# Side-chain swaps in a minibinder against ribosomal protein uL13

The target was bacterial uL13, a protein of the large ribosomal subunit. Its binding site spanned several helices and adjoining loops, mixing nonpolar side chains with lysines and arginines.

Target sequence: MKTFTPKPADLTHDWYVIDATDVVLGRLATQAATLLRGKNKPTYAPHADSGNHVIILNADKIALTGNKLGKELYMHSGRPGGLRRDSYAQLLKTNPERIIKSAIKGMLPKNRLAKVQLDRLHIVRGAEHPYAGMKPQVFEIAQVSQQAK

Starting binder, a helical protein of 93 residues: GEEEEFEEDLERFFDISDERFDELWDYMDEMFEEHPELYENIEEVLEIMVEYYDLMMEAVAEGVSEEVLLDLFDELFETVQDFFADEIEELNQ

Predicted structure:
């Protein structure tokens, strides 16, 4: 397929809101990055700025996954992990924005658009946000990246 | 304290992550330039990256060494390289 290069007037920047409650960090980061890039739009092109605004609610309530990794990491390091996980949970309550932003940054291509895309990310610790005038769409995290081939 | 030590480990992880993900994206951009069809699989690559990022965050929470984190990034690189190699082979069948 030839590269589609939309004109500036064709580029829309919709607003989405995602409730982070009980969503695993990596899953949240990938879906938010997809929306920030505008991959969900028909006018998407890798070098065109068609990205959306993403509002993340309840950022301090991201899921702390169970011990699925704990046994594997224990075999690598020999360290029990319980105390550090309590600190991770506490940090998520006090500074979730840094953790979430870093994860999303890692899921964005290295290019001139990444800074602009990250500027459209809005992380809120509560269930309410100040962007009602933008009429954001609720986006529910689904397993869209588990594609059947 | 423990919270301060964890925050220092997180900041170090963020520095490593920034560097290593930049390197991964440089590699992937080269592959997309040479084999544009691979970009159709970007969602599968992002899922691989999600799985490894979650593993790395759990590793930081467990207090593992930087060497383990770097090993996880190496495994991520190899996994993406193998995925692209398999996809290129299928295109050439």
């Amino acid at each position: 397929m030839k590269t589609f290069t939309p004109k500036p007037a064709d580029l829309t920047h919709d607003w989405y809101v995602i409730d982070a409650t009980d969503v695993v960090l990596g899953r949240l980061a990938t879906q938010a990055a997809t929306l920030l890039r505008g991959k969900n739009k028909p006018t998407y092109a890798p070098h065109a700025d068609s990205g959306n605004h993403v509002i993340i609610l309840n950022a301090d309530k991201i899921a702390l996954t169970g011990n699925k990794l704990g046994k594997e990491l224990y075999m690598h390091s020999g360290r029990p992990g319980g105390l550090r996980r309590d600190s991770y949970a506490q940090l998520l309550k006090t500074n979730p924005e840094r953790i979430i932003k870093s994860a999303i940054k890692g899921m964005l291509p290295k290019n001139r658009l990444a800074k602009v895309q990250l500027d459209r990310l809005h992380i809120v610790r509560g269930a309410e946000h100040p962007y009602a005038g933008m009429k954001p769409q609720v986006f529910e995290i689904a397993q869209v990246s588990q594609q059947a081939k | 304290g423990e919270e301060e030590e964890f925050e220092e480990d997180l900041e170090r992880f963020f520095d490593i992550s920034d560097e290593r993900f930049d390197e991964l994206w440089d590699y992937m951009d080269e592959m997309f330039e040479e084999h544009p069809e691979l970009y159709e699989n970007i969602e599968e690559v992002l899922e691989i990256m999600v799985e490894y990022y979650d593993l790395m965050m759990e590793a930081v929470a467990e207090g593992v060494s930087e060497e383990v984190l770097l090993d996880l990034f190496d495994e991520l690189f190899e996994t993406v390289q193998d995925f692209f190699a398999d996809e290129i082979e299928e295109l050439n069948q």

All structures and outcomes below were computed, and remain plausible predictions without experimental confirmation. Each design applied one or more swaps to the running best, initially the starting binder.

## 1. D26→P

D26, in the binder's first helix, formed a salt bridge with target K110. The main predicted effect of D26→P was a weaker interaction, and it was discarded. The variant could not be placed reliably on the target. Proline removed the charge and, lacking a backbone NH, probably disturbed the helix.

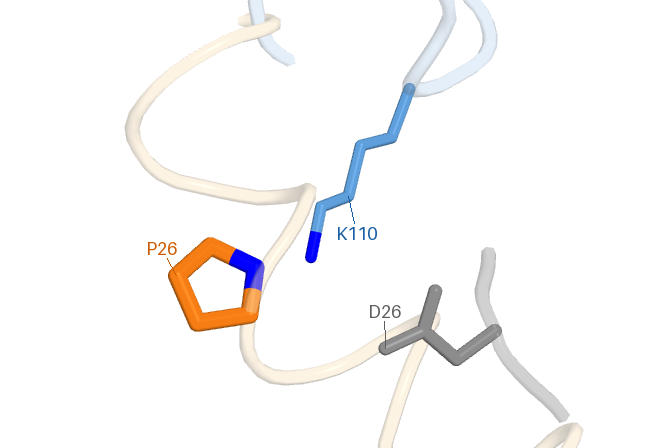
D26→P overlaid on the earlier pose near target K110, with the old side chain gray, the new one orange and target residues blue. Only one of the repeated predictions is pictured each time, with dashes for its possible hydrogen bonds; a bond that most other predictions lack is treated as absent in the text.

## 2. D29→L

Further along that helix, binder D29 only grazed target K110. For D29→L, the predicted binding verdict was unfavorable, and aspartate stayed. No dependable pose emerged, and so faint an original contact did not explain the loss.

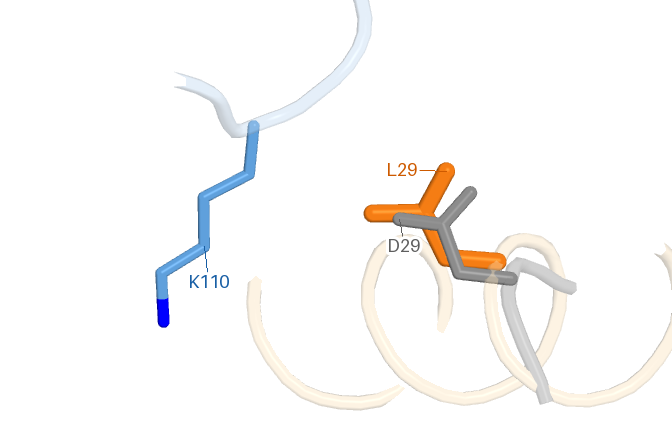
D29→L overlaid on the earlier pose near target K110.

## 3. F6→L

Binder F6, early in the first helix, rested against target S87, Y88 and L91. In silico, the F6→L variant's affinity improved, making it the running best. Leucine kept only the L91 contact, and binder V64 left target S77. Contacts alone did not account for the gain, though a smaller nonpolar group may have fitted more easily.

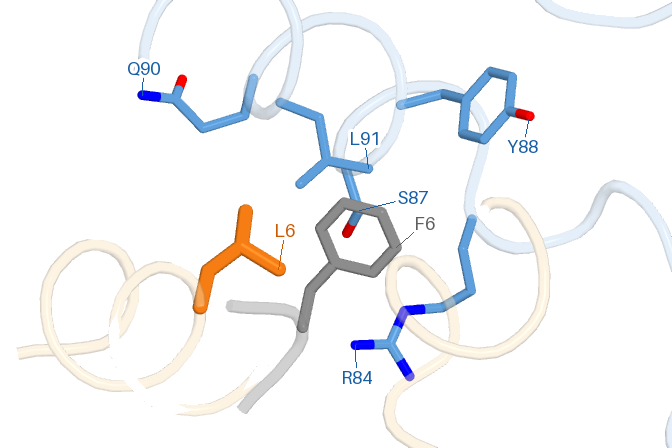
F6→L beside target R84, S87, Y88, Q90 and L91.

## 4. D29→E

Binder D29, still at the fringe of target K110, was lengthened to glutamate. Introduced into the running best, D29→E produced a large predicted loss in binding and was dropped. Its pose was uncertain. Since both leucine and a charge-preserving replacement fared worse, something specific to aspartate seemed to matter, which the contacts did not reveal.

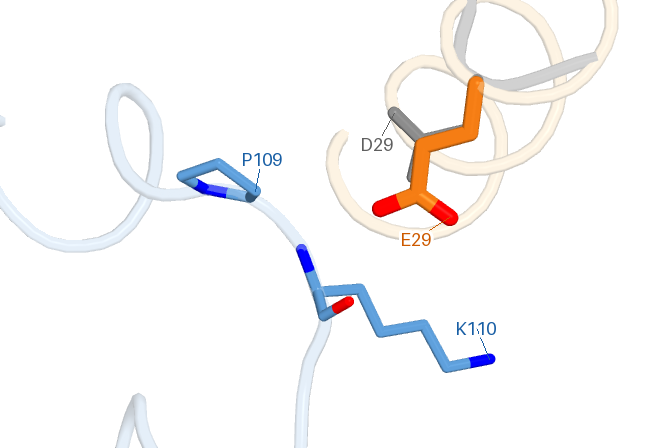
D29→E overlaid on the earlier pose near target P109 and K110.

## 5. L10→N

Binder L10, in the first helix, lay against target L91. The L10→N variant appeared in the model to bind less strongly than the running best, so leucine remained. No trustworthy pose was found. A polar amide was probably a poor partner for this nonpolar surface.

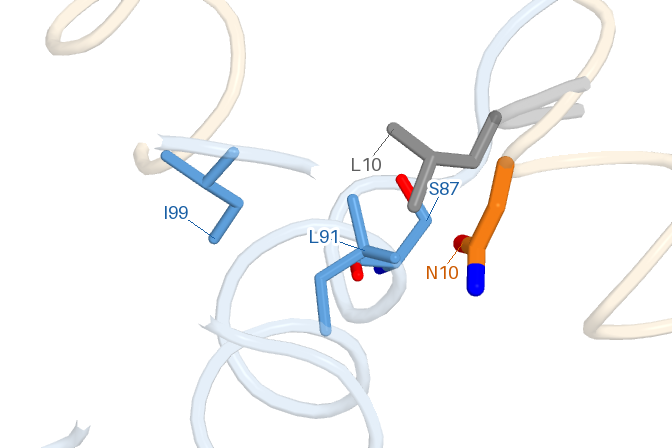
L10→N near target S87, L91 and I99.

## 6. E11→Y, W25→M and M49→Y

In the first helix, binder E11 paired with target R98, while W25 hydrogen-bonded to the target backbone at G106 and L108 and leaned on L108 and P109. Binder M49, in the second helix, touched target M107.

Together, these swaps greatly weakened the predicted interaction, and none was kept. The binder's placement became unreliable. Losing both a carboxylate and the indole hydrogen-bond donor could have been costly, as could crowding by Y49, but no single swap could be blamed.

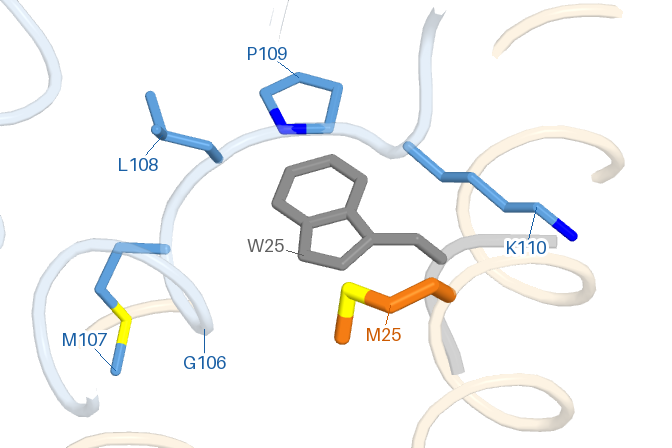
W25→M overlaid on the earlier pose near target G106, M107, L108, P109 and K110.

## 7. A59→F

Binder A59, in the second helix, touched target L73. The computed binding verdict on A59→F was neutral, and alanine was retained. The ring kept L73 and reached target H76, suggesting room for bulk but little reward for it.

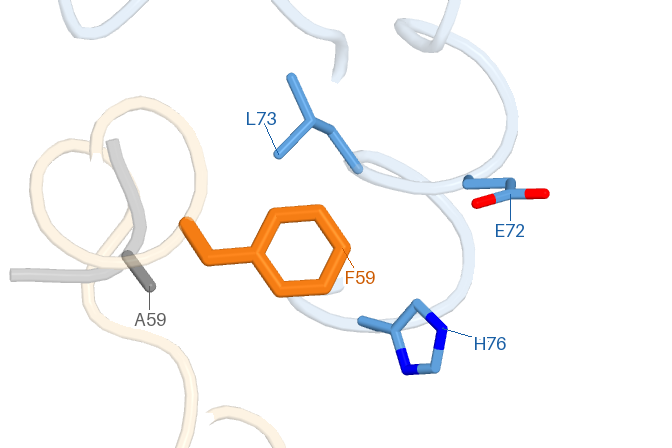
A59→F beside target E72, L73 and H76.

## 8. A61→I

Nearby, binder A61 contacted target Y88 and made a backbone hydrogen bond to target R84. The A61→I variant's computed affinity rose far above that of the running best, which it replaced.

Isoleucine preserved both interactions and added contacts with target L64 and R85, probably filling space that alanine left empty. Elsewhere, binder E2, L6 and E7 gained contacts with target L83, R84 and L91, respectively, while binder L10 left target L91 and binder Y53 lost its hydrogen bond to target A103.

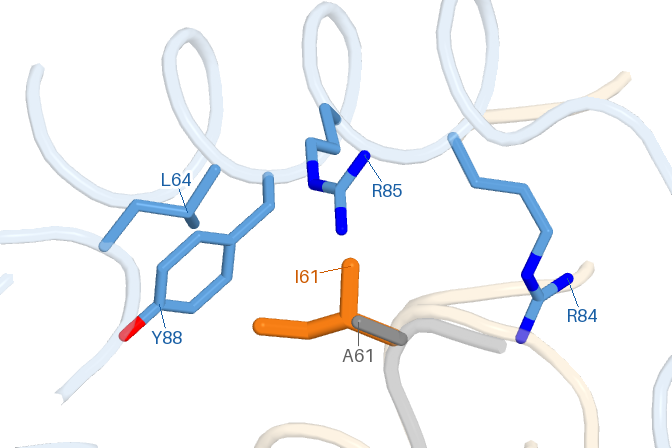
A61→I, with the old binder laid onto the new pose, beside target L64, R84, R85 and Y88.

## 9. E51→Q

Binder E51, in the second helix, had no persistent partner on the target. Introducing E51→Q produced no net change in predicted binding, and the running best stood. Glutamine was equally unengaged, so the charge here seemed dispensable.

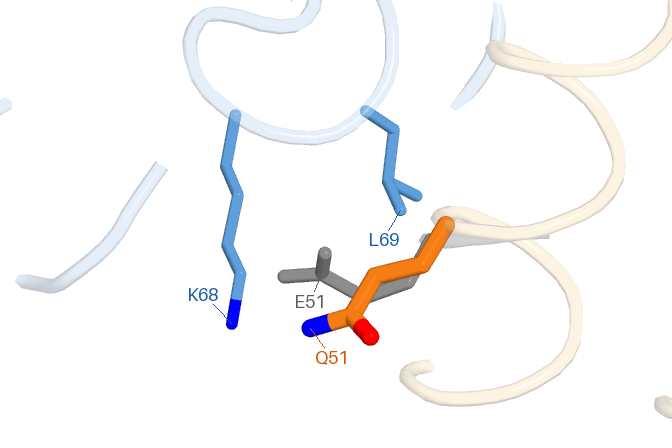
E51→Q near target K68 and L69.

## 10. E11→R

Binder E11 formed a salt bridge with target R98. The E11→R variant was expected to bind less strongly and was set aside. It brought a positive charge close to R98, presumably exchanging attraction for repulsion.

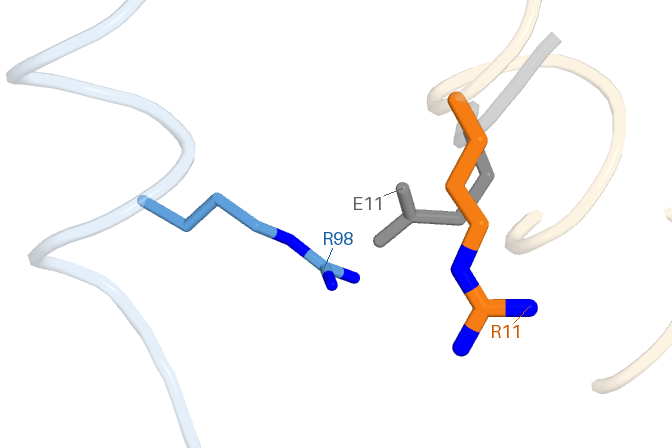
E11→R beside target R98.

## 11. I61→L

Binder I61 nestled against target L64, R85 and Y88, with its backbone bonded to target R84. I61→L weakened the modelled interaction, so isoleucine stayed.

Leucine retained only Y88. Although contacts were gained elsewhere, binder D54 lost its hydrogen bond to target G26, and binder F14 left target R98. With alanine also inferior, the site apparently favored isoleucine's shape, branched close to the backbone.

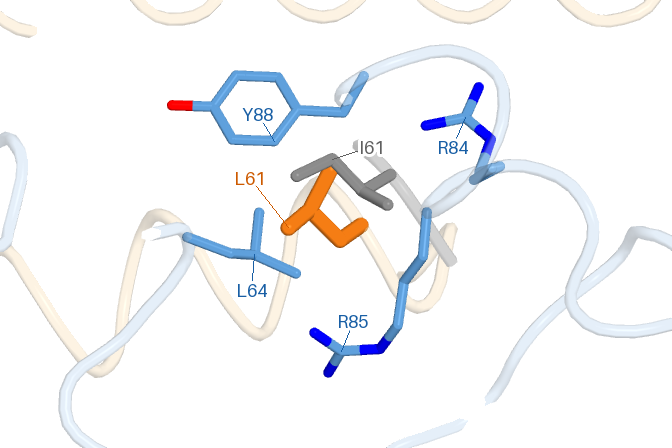
I61→L beside target L64, R84, R85 and Y88.

## 12. L6→R

Binder L6 by now touched target R84, S87, Y88 and L91. For L6→R, the predicted binding verdict was strongly unfavorable, and it was rejected. Arginine engaged only S87, including through a hydrogen bond, and binder V60 lost its backbone bond to target R84. A long cation probably suited this partly nonpolar, arginine-flanked patch much less than leucine did.

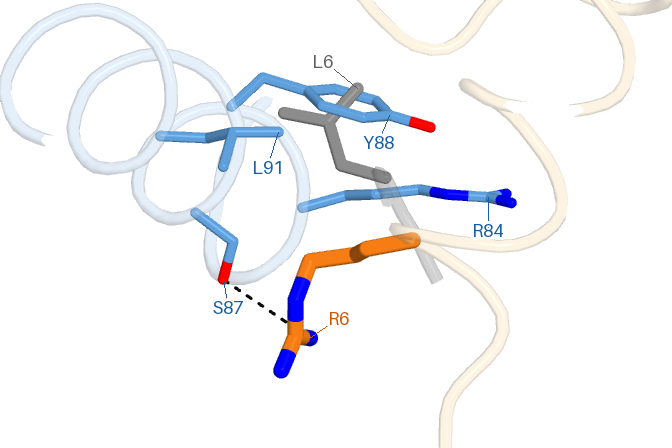
L6→R beside target R84, S87, Y88 and L91.

## 13. E3→Y, L46→M and M57→F

Binder E3, in the first helix, touched target Q90. In the second helix, binder L46 met target M107, and binder M57 met target L25 and Y88. In silico, the combined variant's affinity improved, and all three swaps were carried forward.

Y3 spread across target S87, Q90 and L91, with a backbone hydrogen bond to S87, while M46 kept the M107 contact. F57 added target L64 and I99 to its partners, plausibly filling a hydrophobic hollow more completely. Binder E58 also gained a hydrogen bond to target T65. The benefit could not be assigned to any one swap.

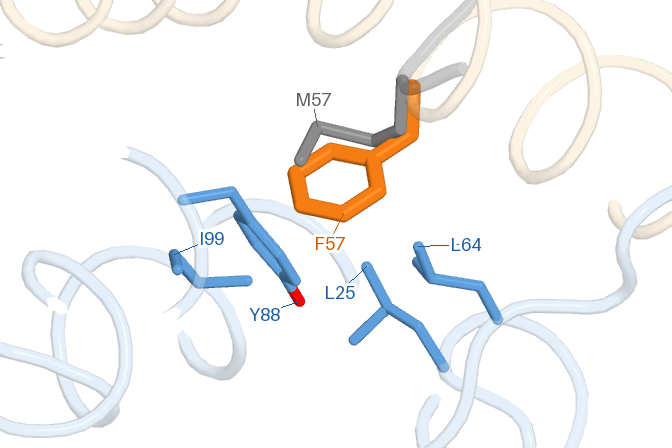
M57→F beside target L25, L64, Y88 and I99.

## 14. I42→E

Binder I42, in the second helix, only brushed target K39. Introduced into the running best, I42→E produced a predicted gain in binding and was adopted. Glutamate formed salt bridges with target R37 and K39, likely exploiting a basic patch that isoleucine could not.

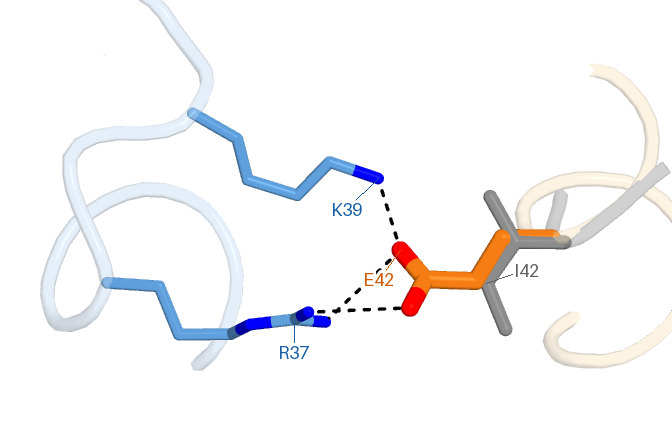
I42→E beside target R37 and K39.

## 15. Y3→S

Binder Y3 covered target S87, Q90 and L91 and hydrogen-bonded to target S87 and T94. In the model, the Y3→S variant seemed to bind about as strongly as the running best, which kept its tyrosine. Serine made only glancing contact with S87, and binder L10 lost its regained contact with target L91. The ring's extensive contacts apparently contributed little overall.

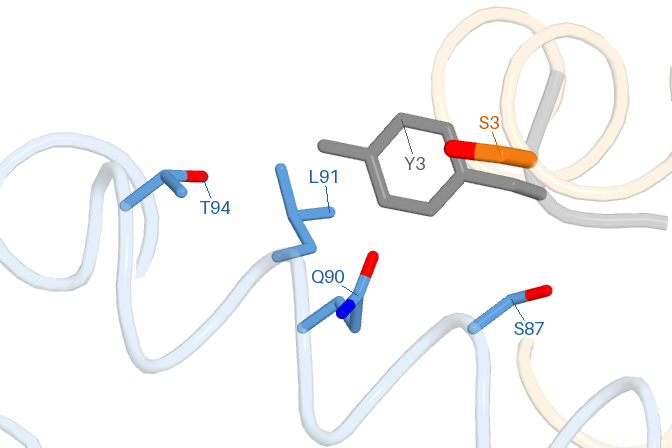
Y3→S beside target S87, Q90, L91 and T94.

## 16. E5→Q

Binder E5, in the first helix, scarcely reached target R84. E5→Q left the predicted interaction essentially unchanged and was not adopted. Glutamine was just as peripheral, suggesting that the acid had added little.

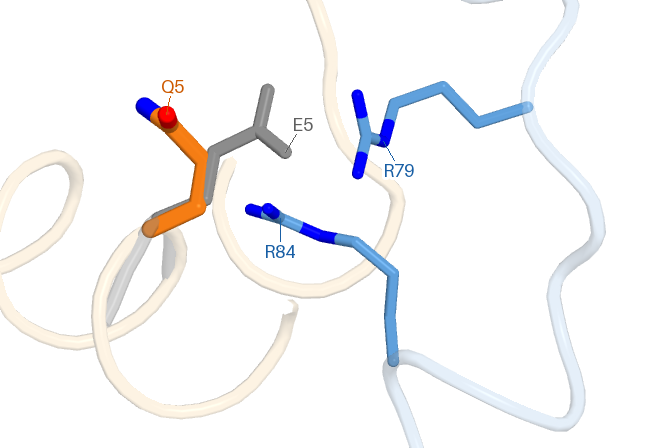
E5→Q near target R79 and R84.

## 17. V50→A

Binder V50, in the second helix, sat against target G26, T30 and M107. The modelled binding verdict on V50→A was neutral, and valine remained. Alanine kept only G26, but binder M46 reached target T30, and binder E2 met target R84 and S87, perhaps compensating.

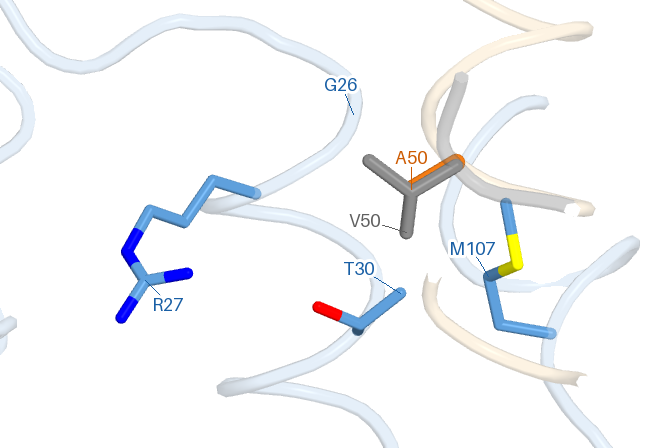
V50→A beside target G26, R27, T30 and M107.

## 18. E5→K

Binder E5, marginally in contact with target R84, had its charge reversed. The E5→K variant's computed affinity was on par with the running best, which was retained. Lysine likewise only skimmed R84, while binder E2 gained a salt bridge to it. As with glutamine, the position appeared largely indifferent to charge.

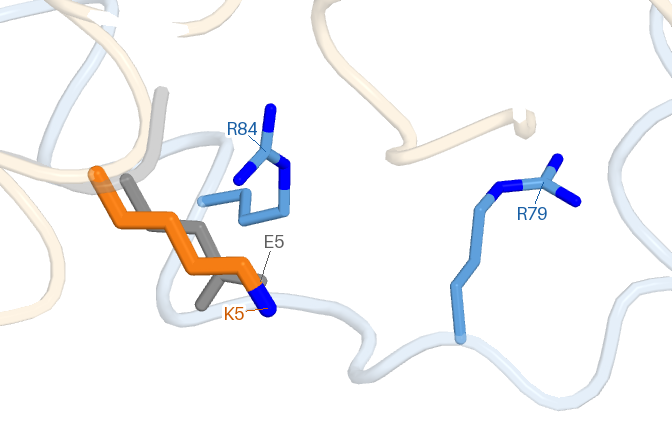
E5→K near target R79 and R84.

## What the target favored in a binder

The best overall was design 14, carrying E3→Y, F6→L, I42→E, L46→M, M57→F and A61→I. It was predicted to bind far better than the starting binder, with a confidently modelled interface.

Final sequence: GEYEELEEDLERFFDISDERFDELWDYMDEMFEEHPELYENEEEVMEIMVEYYDLMFEAVIEGVSEEVLLDLFDELFETVQDFFADEIEELNQ

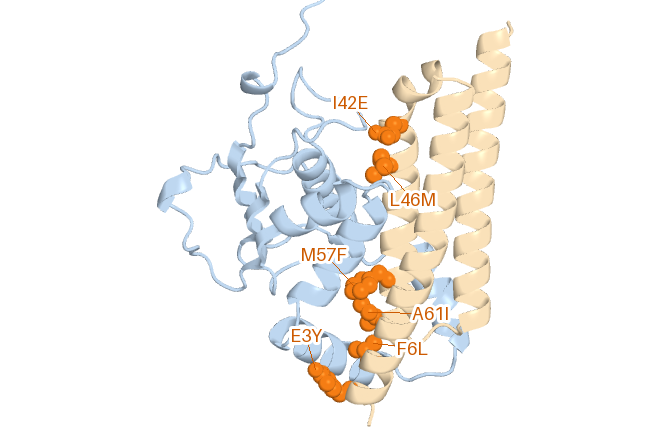
The final complex, with the target pale blue, the binder pale orange and side chains that differed from the start as orange spheres.

The predictions favored well-fitted nonpolar side chains around target L64, Y88 and L91: isoleucine at binder position 61, and leucine at 6 and 10. Binder F57 joined this cluster and W25 held the target's G106–P109 stretch, although neither was tested alone. Basic target residues favored acidic partners, with binder E11 facing R98, E42 facing R37 and K39, and possibly D26 near K110. Aspartate was also preferred at binder position 29, for unclear reasons.

Binder positions 3, 5, 50, 51 and 59 tolerated the alternatives tried, so extra contacts were no guarantee of predicted gain. The predictions argued against arginine at 6 or 11, a polar amide at 10, proline at 26, and even the seemingly conservative D29→E and I61→L.